Mutating a Nanobody Against Ribonuclease VapC

The target is ribonuclease VapC from Geodermatophilaceae: MTLVVDSSAVVAALVNDGPEGDWAREAMEGQPLAAPAHLFVEVSNSLRRNVMAGHLTRDVAALAHHDLAQLRVAVFGFEPFAERVWELHPTVTAYDAAYVALAEELDVPVVTLDRRLARANGPTCTFLTPD

The starting nanobody, numbered sequentially along its chain, is: QVQLVESGGGLVQAGGSLRLSCGASGTTFSPYSMGWYRQASGKQRELVASIFRRGIIIYADSVKGRFTISRDNAKNTVYLQMNSLKPEDTAVYYCKARLKIDGKYYKYWGQGTQVTVSS

Predicted starting complex, target first:
Amino acid sequence: MTLVVDSSAVVAALVNDGPEGDWAREAMEGQPLAAPAHLFVEVSNSLRRNVMAGHLTRDVAALAHHDLAQLRVAVFGFEPFAERVWELHPTVTAYDAAYVALAEELDVPVVTLDRRLARANGPTCTFLTPD
Amino acid sequence: QVQLVESGGGLVQAGGSLRLSCGASGTTFSPYSMGWYRQASGKQRELVASIFRRGIIIYADSVKGRFTISRDNAKNTVYLQMNSLKPEDTAVYYCKARLKIDGKYYKYWGQGTQVTVSS
């Protein structure tokens, strides 16, 4: 089943050695993945922040960033979703709304570790979370 | 009430072409998006192509360059031109419309049309 993956799920899959990382890798394994084009920039920036904060070593982040660049994800542009992204703004950030709008059009779940997103008013898609 | 009726499916040899049509009927109809989904035996339904009311189009990666979605607003009809067909394109093809009515989104499905691509 095609799944929309957000940046939290991808970051966890790439760098989290604990249960949430195991969950993310397992949820995504063998599945066709889709995301907004900004997924890659968002994950790249998250890896940067984790290095700057001392949560990741530079070597681990560099390997994760290489793996990010090789990730097979069907990428979708912003323009088809612009109207729906704006409609969601009262309760969902524009970054998150793009994942929601894509999942709503594709009629597939969003894989996320962000429970606030999964519980937000506005989205009509389903969410897959660790719990 | 919106009703969607697909047509144009059939059997075709690999490398061939088919054109699917989806006619919409009901009250005044201005969909947020219309598109084509397919479901192969034993698999989940997947997007093939969708066209939004502003004319913006999205395609699944597997069909880019081979399939073309188009719309005739005067006839409330959406078309899928399928060229260079492969056996893996074999599926039931469904038309879907998403309508925005009073700030809410509604989805409607057609009955499906079989496309079979032989080797």
């Amino acid at each position: 089943m095609t799944l929309v993956v957000d940046s939290s799920a991808v970051v966890a899959a790439l760098v989290n050695d604990g249960p949430e990382g195991d969950w993310a890798r397992e949820a995504m394994e063998g599945q066709p993945l889709a995301a907004p084009a900004h997924l890659f920039v968002e994950v790249s920036n998250s890896l940067r922040r984790n290095v700057m904060a001392g949560h990741l070593t530079r070597d681990v982040a560099a390997l994760a960033h290489h793996d990010l660049a090789q990730l097979r994800v069907a990428v979708f542009g912003f323009e088809p979703f612009a109207e729906r992204v704006w409609e969601l703004h009262p309760t969902v950030t524009a970054y998150d709304a793009a994942y929601v709008a894509l999942a709503e059009e594709l009629d597939v779940p969003v894989v996320t570790l962000d429970r606030r997103l999964a519980r937000a008013n506005g989205p009509t898609c389903t969410f897959l979370t660790p719990d | 009430q919106v009703q969607l009726v697909e047509s144009g499916g059939g059997l075709v040899q690999a490398g061939g072409s088919l054109r699917l049509s989806c006619g919409a009927s009901g009250t005044t109809f201005s969909p947020y998006s219309m598109g084509w989904y397919r479901q192969a035996s034993g698999k989940q339904r997947e997007l093939v192509a969708s066209i939004f009311r502003r004319g913006i189009i999205i395609y699944a990666d597997s069909v880019k360059g081979r399939f073309t979605i188009s719309r005739d607003n005067a006839k409330n009809t959406v078309y899928l031109q399928m060229n260079s067909l492969k056996p893996e394109d074999t599926a039931v093809y469904y038309c879907k419309a998403r309508l925005k009515i009073d700030g809410k989104y509604y989805k409607y499905w057609g009955q499906g049309t079989q496309v079979t691509v032989s080797s």

Every structure and every effect on binding below is a computer prediction, and none has been measured.

Design 1. The starting nanobody is the first parent, and it receives F52->L and Y105->F. In CDR2, F52 rests against the target's P80, F81 and E105, while Y105 in CDR3 lies on the target's R84 and E87 and hydrogen bonds to E87. Predicted binding is much weaker, so both mutations are dropped. L52 no longer reaches F81, and F105, lacking a hydroxyl, leaves E87 and lies against R84 and T124. Either change could be responsible.

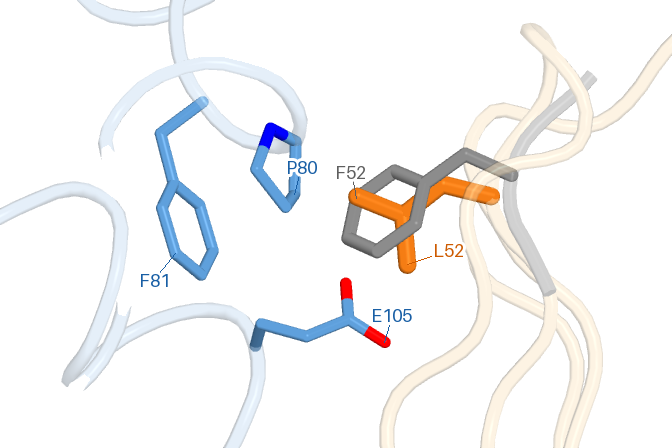
F52->L beside target P80, F81 and E105, with the old side chain gray, the new one orange and the target's residues blue. In every panel, a dashed line is a polar contact in that particular model; a bond that most other predictions lack is treated as absent in the text.

Design 2. The mutation I56->L alters a CDR2 residue that leans on the target's E79 and P80. Predicted affinity rises, and this design becomes the parent. L56 touches the same residues, and nearby binder I58 now reaches the target's F81. Moving the branch point of the side chain probably lets this hydrophobic patch settle more closely.

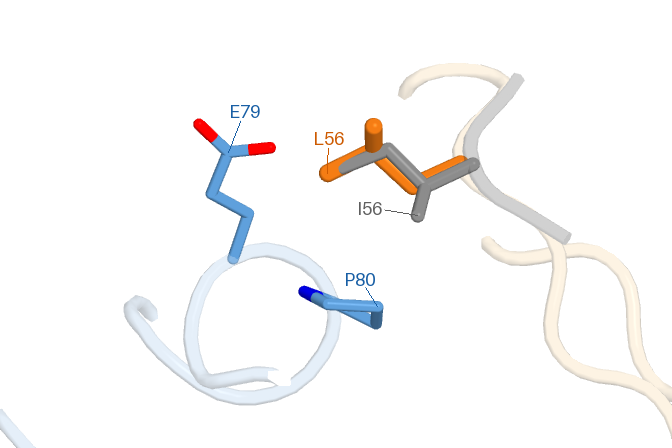
I56->L with target E79 and P80.

Design 3. Here F52->A is paired with R98->Y. F52 covers the target's P80, F81 and E105, and R98 in CDR3 contacts the target's E104 and forms a salt bridge with E105. Predicted affinity falls sharply, and the parent stays. No reliable bound structure emerges. Removing an aromatic ring and a complementary charge together plausibly undermines the interface, though their shares cannot be separated.

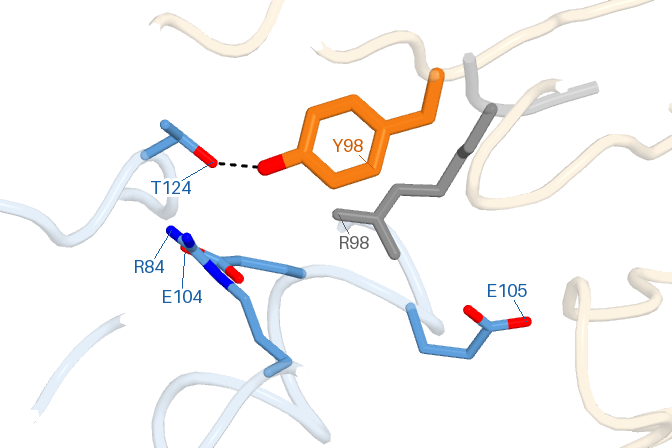
R98->Y with target R84, E104, E105 and T124.

Design 4. R54->Y replaces a CDR2 arginine that only grazes the target's E83. The mutation makes predicted binding much weaker and is discarded. Y54 is just as marginal a partner for E83, and binder I58 loses touch with the target's F81. These small differences do not account for so large an effect.

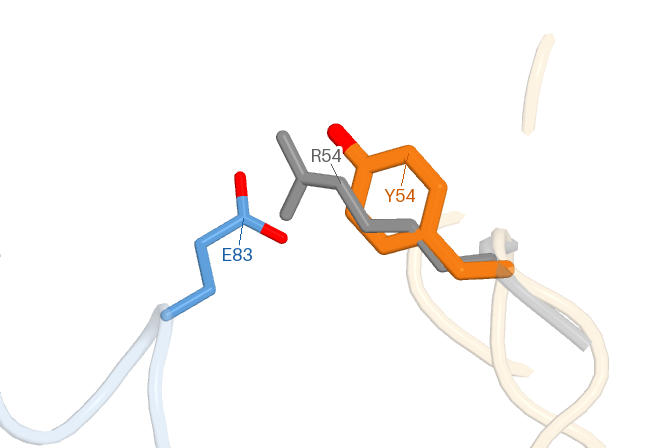
R54->Y with target E83.

Design 5. This design combines I57->A in CDR2 with Y105->W. I57 brushes the target's P80, and Y105 contacts R84 and hydrogen bonds to E87. Predicted binding is stronger, and both mutations pass into the new parent. A57 remains peripheral, while W105 gives up the hydrogen bond and lies across the target's R84 and T124. Binder Y32 also gains contact with R84, and binder K96 forms a salt bridge with the target's D107. The broad indole may suit the flat face of an arginine, but this design alone cannot assign the credit.

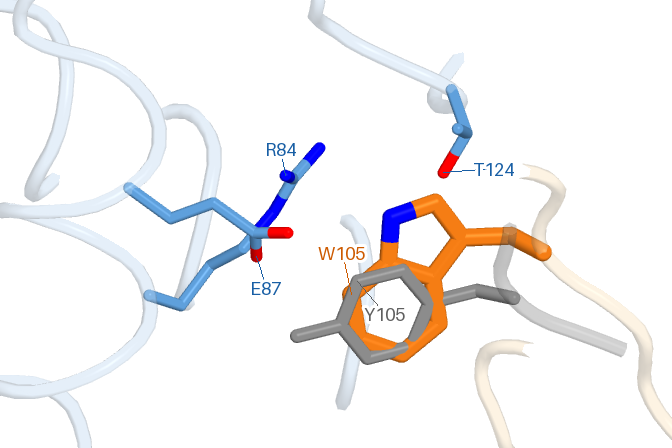
Y105->W with target R84, E87 and T124.

Design 6. In the parent, K107 of CDR3 makes a salt bridge with D107 in a target loop. With K107->Y, predicted affinity falls, so the lysine is retained. The tyrosine hydrogen bonds to the target's T124 instead, and this neutral contact apparently does not repay the lost charge pair.

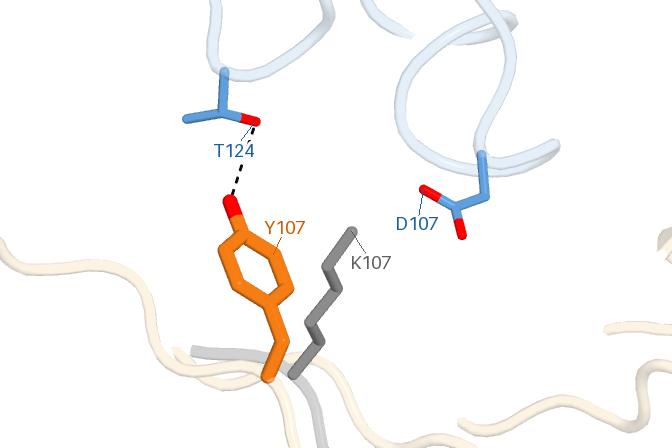
K107->Y with target D107 and T124.

Design 7. S50->T adds a methyl group to a CDR2 serine that sits against the target's E105 and hydrogen bonds to it. Predicted binding is far weaker, and the parent is unchanged. T50 still touches E105, but the hydrogen bond is gone, as are the contacts of binder Y32 with R84 and binder K96 with D107. The site seems too tight for a branched residue to aim its hydroxyl at the glutamate.

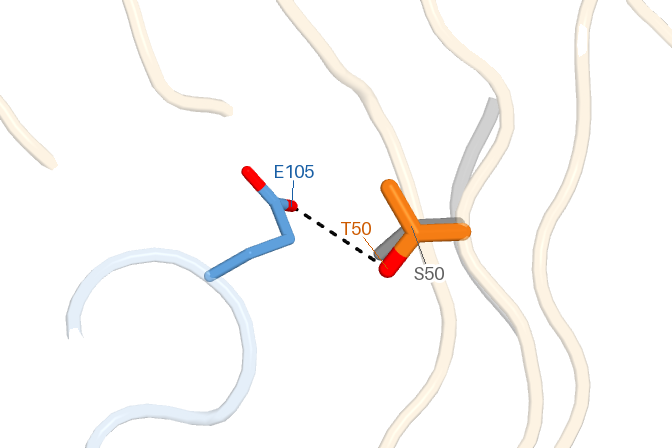
S50->T with target E105.

Design 8. Binder S33, in CDR1, also hydrogen bonds to the target's E105, and the mutation here is S33->E. A steep fall in predicted affinity rules it out. The nanobody cannot be placed on the target with confidence. A longer, negatively charged side chain would be expected both to crowd E105 and to repel it.

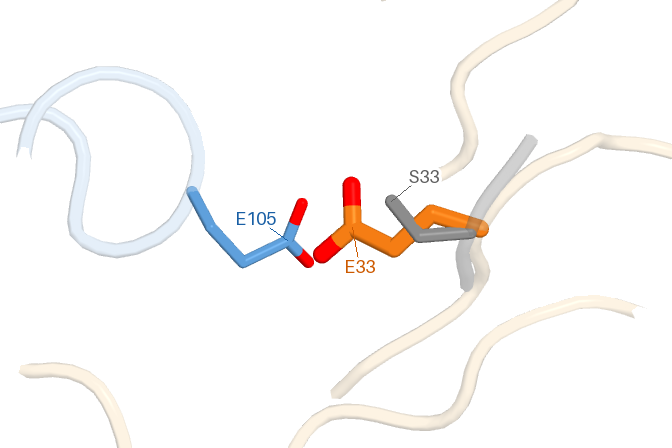
S33->E near target E105, with the variant laid onto the parent's pose.

Design 9. Y32->K changes a CDR1 tyrosine that lies against E83 and R84 on a target helix. Predicted binding is much weaker, and Y32 stays. The lysine forms a salt bridge with E83 but leaves R84. Elsewhere, binder K96 gains a hydrogen bond to the backbone of the target's E104, and binder K100 loses its close packing with E87. The ring's coverage of the helix is probably worth more than an exposed charge pair.

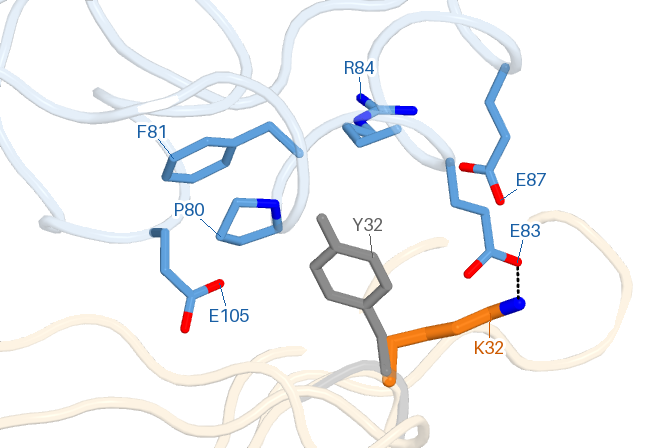
Y32->K with target residues including E83, R84 and E87.

Design 10. The mutations are L56->K and W105->Y. L56 contacts the target's E79 and P80, and W105 contacts R84 and T124. Together they make predicted binding weaker, and neither is kept. K56 stays on P80 and pairs with E79, while Y105 recovers the hydrogen bond to E87 but loses T124. Binder Y32 parts from R84 and binder K96 from D107, reversing the gains that arrived with the tryptophan. The added polar contacts seem not to offset these losses, although either mutation may contribute.

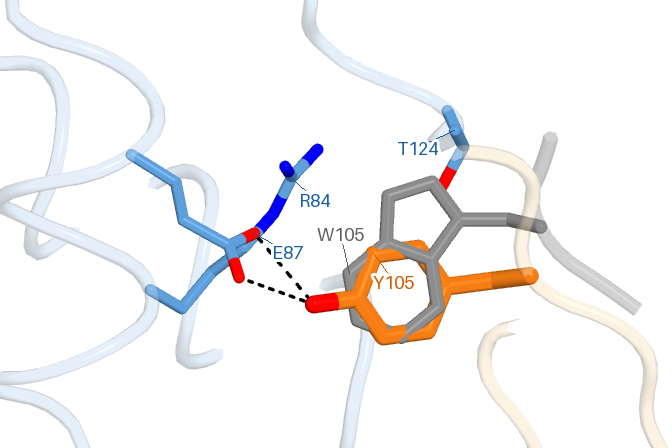
W105->Y with target R84, E87 and T124.

Design 11. F52->W enlarges the ring that sits among the target's P80, F81 and E105. Predicted affinity falls a long way, so phenylalanine remains. The prediction yields no dependable arrangement of the complex. Since the designs with leucine or alanine here also fared badly, albeit with second mutations, the site may be closely matched to a phenyl ring.

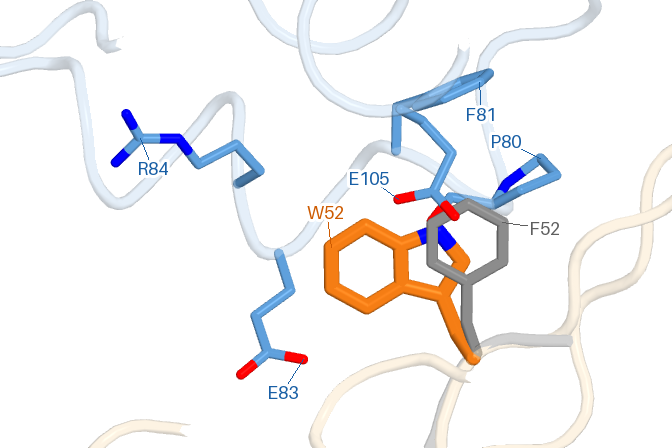
F52->W with target residues including P80, F81 and E105, the variant laid onto the parent's pose.

Design 12. S33->N is made together with L56->V. S33 hydrogen bonds to the target's E105, and L56 rests on E79 and P80. The pair gives much weaker predicted binding and is set aside. The binding geometry is too uncertain to read contacts from. Asparagine, like glutamate, may be too large for position 33, but the shorter valine could also be at fault.

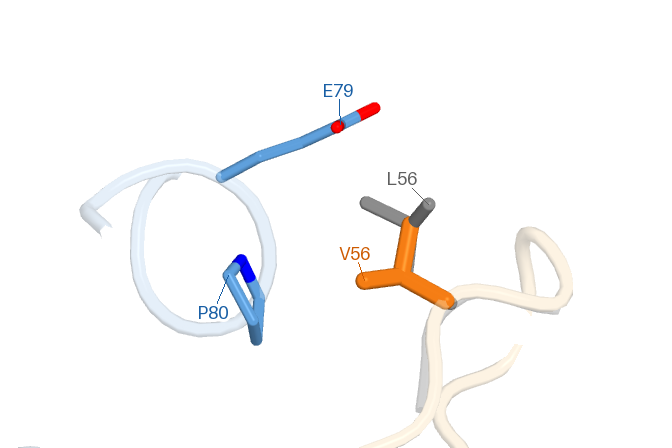
L56->V with target E79 and P80.

Design 13. A57->I restores the starting residue at a position that only skims the target's P80. Predicted affinity is essentially unchanged, and the parent keeps A57. The isoleucine makes equally little contact. This reversal suggests that the gain in design 5 came mainly from Y105->W.

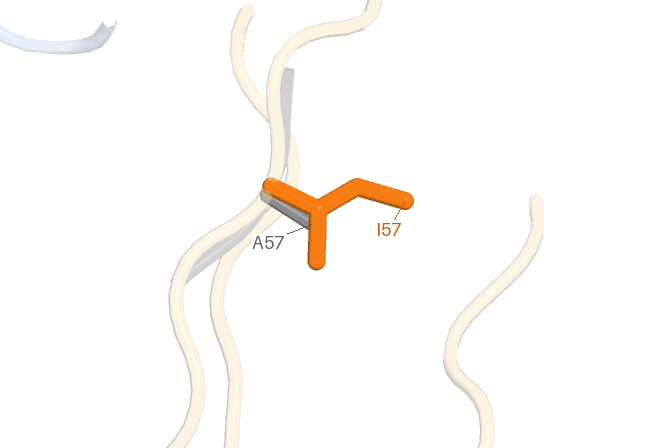
A57->I, with no target residue close enough to be drawn.

Design 14. I101->R places a charge at a CDR3 position with no consistent contact with the target. Predicted binding stays about the same, and the mutation is not carried forward. R101 finds no lasting partner either. Positive charge appears to offer little, even against an acidic surface, unless it reaches a carboxylate.

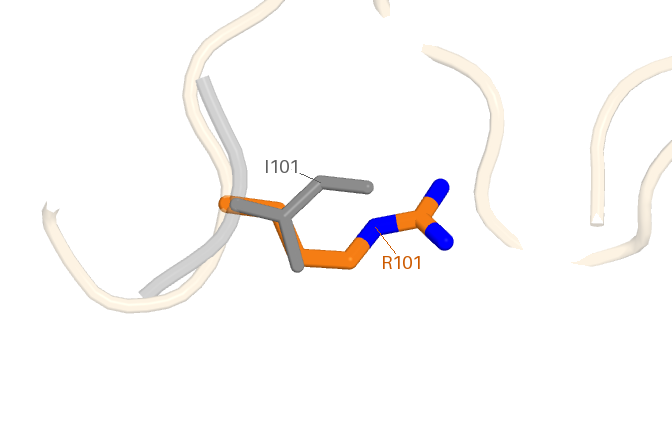
I101->R, with no target residue near enough to show.

Design 15. R53->K and I58->M both lie in CDR2. R53 forms a salt bridge with the target's E83, and I58 nestles against F76, P80 and F81. Predicted affinity falls markedly, leaving the parent in place. K53 hardly reaches E83, and M58 keeps F76 and F81 but exchanges P80 for E105. Binder W105 gains contact with E87, while binder K96 loses its salt bridge to D107. Lysine's shorter reach and methionine's different shape are both plausible causes.

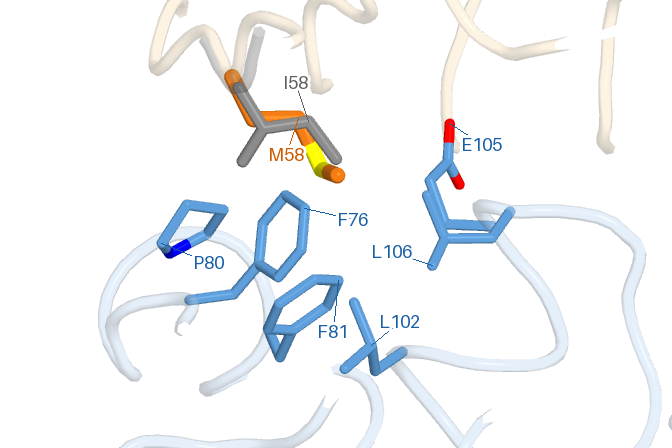
I58->M with target residues including F76, P80, F81 and E105.

Design 16. Y32->R substitutes arginine for the tyrosine lying on the target's E83 and R84. Predicted binding is far weaker, and the mutation is rejected. R32 forms salt bridges with E83 and E87, and binder K96 hydrogen bonds to the backbone of E105. As with lysine, however, position 32 leaves R84 and binder K100 no longer packs against E87. Charge pairing again seems a poor substitute for the ring.

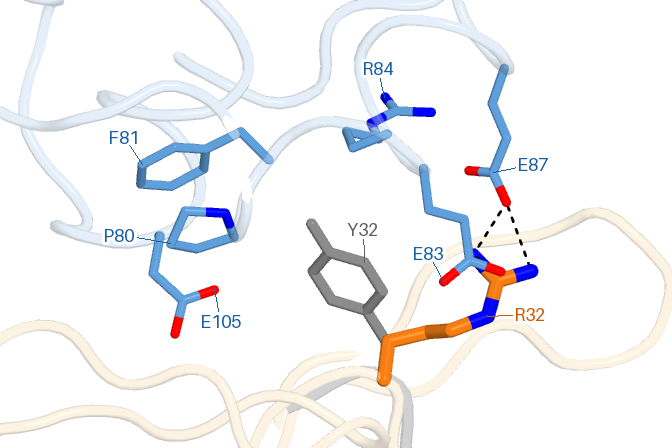
Y32->R with target residues including E83, R84 and E87.

Design 17. Y32->T puts a small, neutral residue in place of the same ring over the target's E83 and R84. The result is a large fall in predicted affinity, and the tyrosine is kept. T32 makes no sustained contact. Binder K96 gains a hydrogen bond to the backbone of E105 but loses its salt bridge to D107, and binder R53 loses its own to E83. Because neutral and positive replacements fare alike, loss of the tyrosine is the likely common cause.

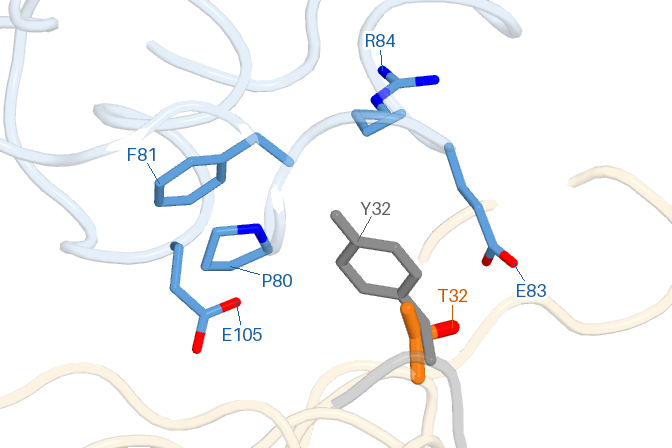
Y32->T with target residues including E83 and R84.

Design 18. R54->T shortens a CDR2 side chain that has no stable contact with the target in the current parent. Predicted binding is stronger, and the mutation is adopted. T54 also stays clear of the target, while binder W105 extends its contact to E87. Given the result with tyrosine in design 4, a small residue may suit this loop better than a bulky one, but the contacts do not establish why.

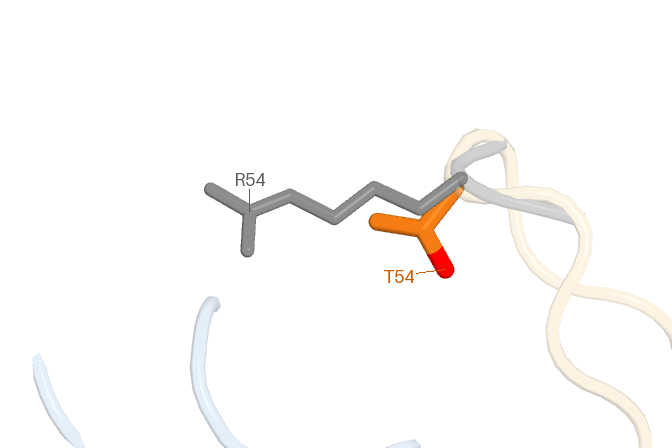
R54->T, with no target residue within drawing range.

Design 18 is the best overall, with much stronger predicted binding than the starting nanobody and a confidently modelled interface. It carries R54->T, I56->L, I57->A and Y105->W, and its sequence is: QVQLVESGGGLVQAGGSLRLSCGASGTTFSPYSMGWYRQASGKQRELVASIFRTGLAIYADSVKGRFTISRDNAKNTVYLQMNSLKPEDTAVYYCKARLKIDGKWYKYWGQGTQVTVSS

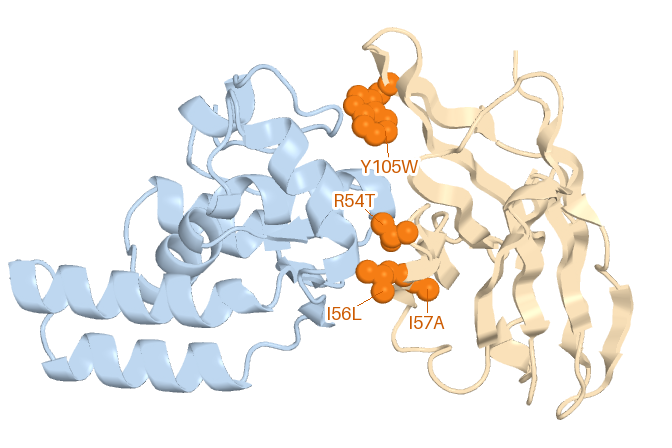
The final complex, with the target pale blue, the binder pale orange and the side chains that differ from the start shown as orange spheres.

The predictions favor a binder that surrounds the target's E105 with small hydrogen-bond donors and a positive charge. Serines at binder positions 33 and 50 supply the donors, and R98 pairs with both E104 and E105. Binder Y37 hydrogen bonds to the backbone of E105, and L47 and Q44 touch L106 and M1, though these framework residues are untested. Further salt bridges join binder R53 to E83, K100 to E87, and K96 and K107 to D107.

The target's F76, P80 and F81 call for closely fitted hydrophobic side chains, supplied by binder F52, L56 and I58. Around the target's R84, the predictions prefer aromatic rings, with tyrosine at binder position 32 and tryptophan at 105. Positions 57 and 101 tolerate the changes tried, and position 54 does better with threonine than with arginine or tyrosine.

The changes to avoid, according to the predictions, are added bulk or negative charge next to the target's E105, a resized ring at binder position 52, and loss of the lysine at 107. Nor should Y32 be traded for a new salt bridge, since even on this acidic surface the modelled gain in charge pairing does not make up for the ring.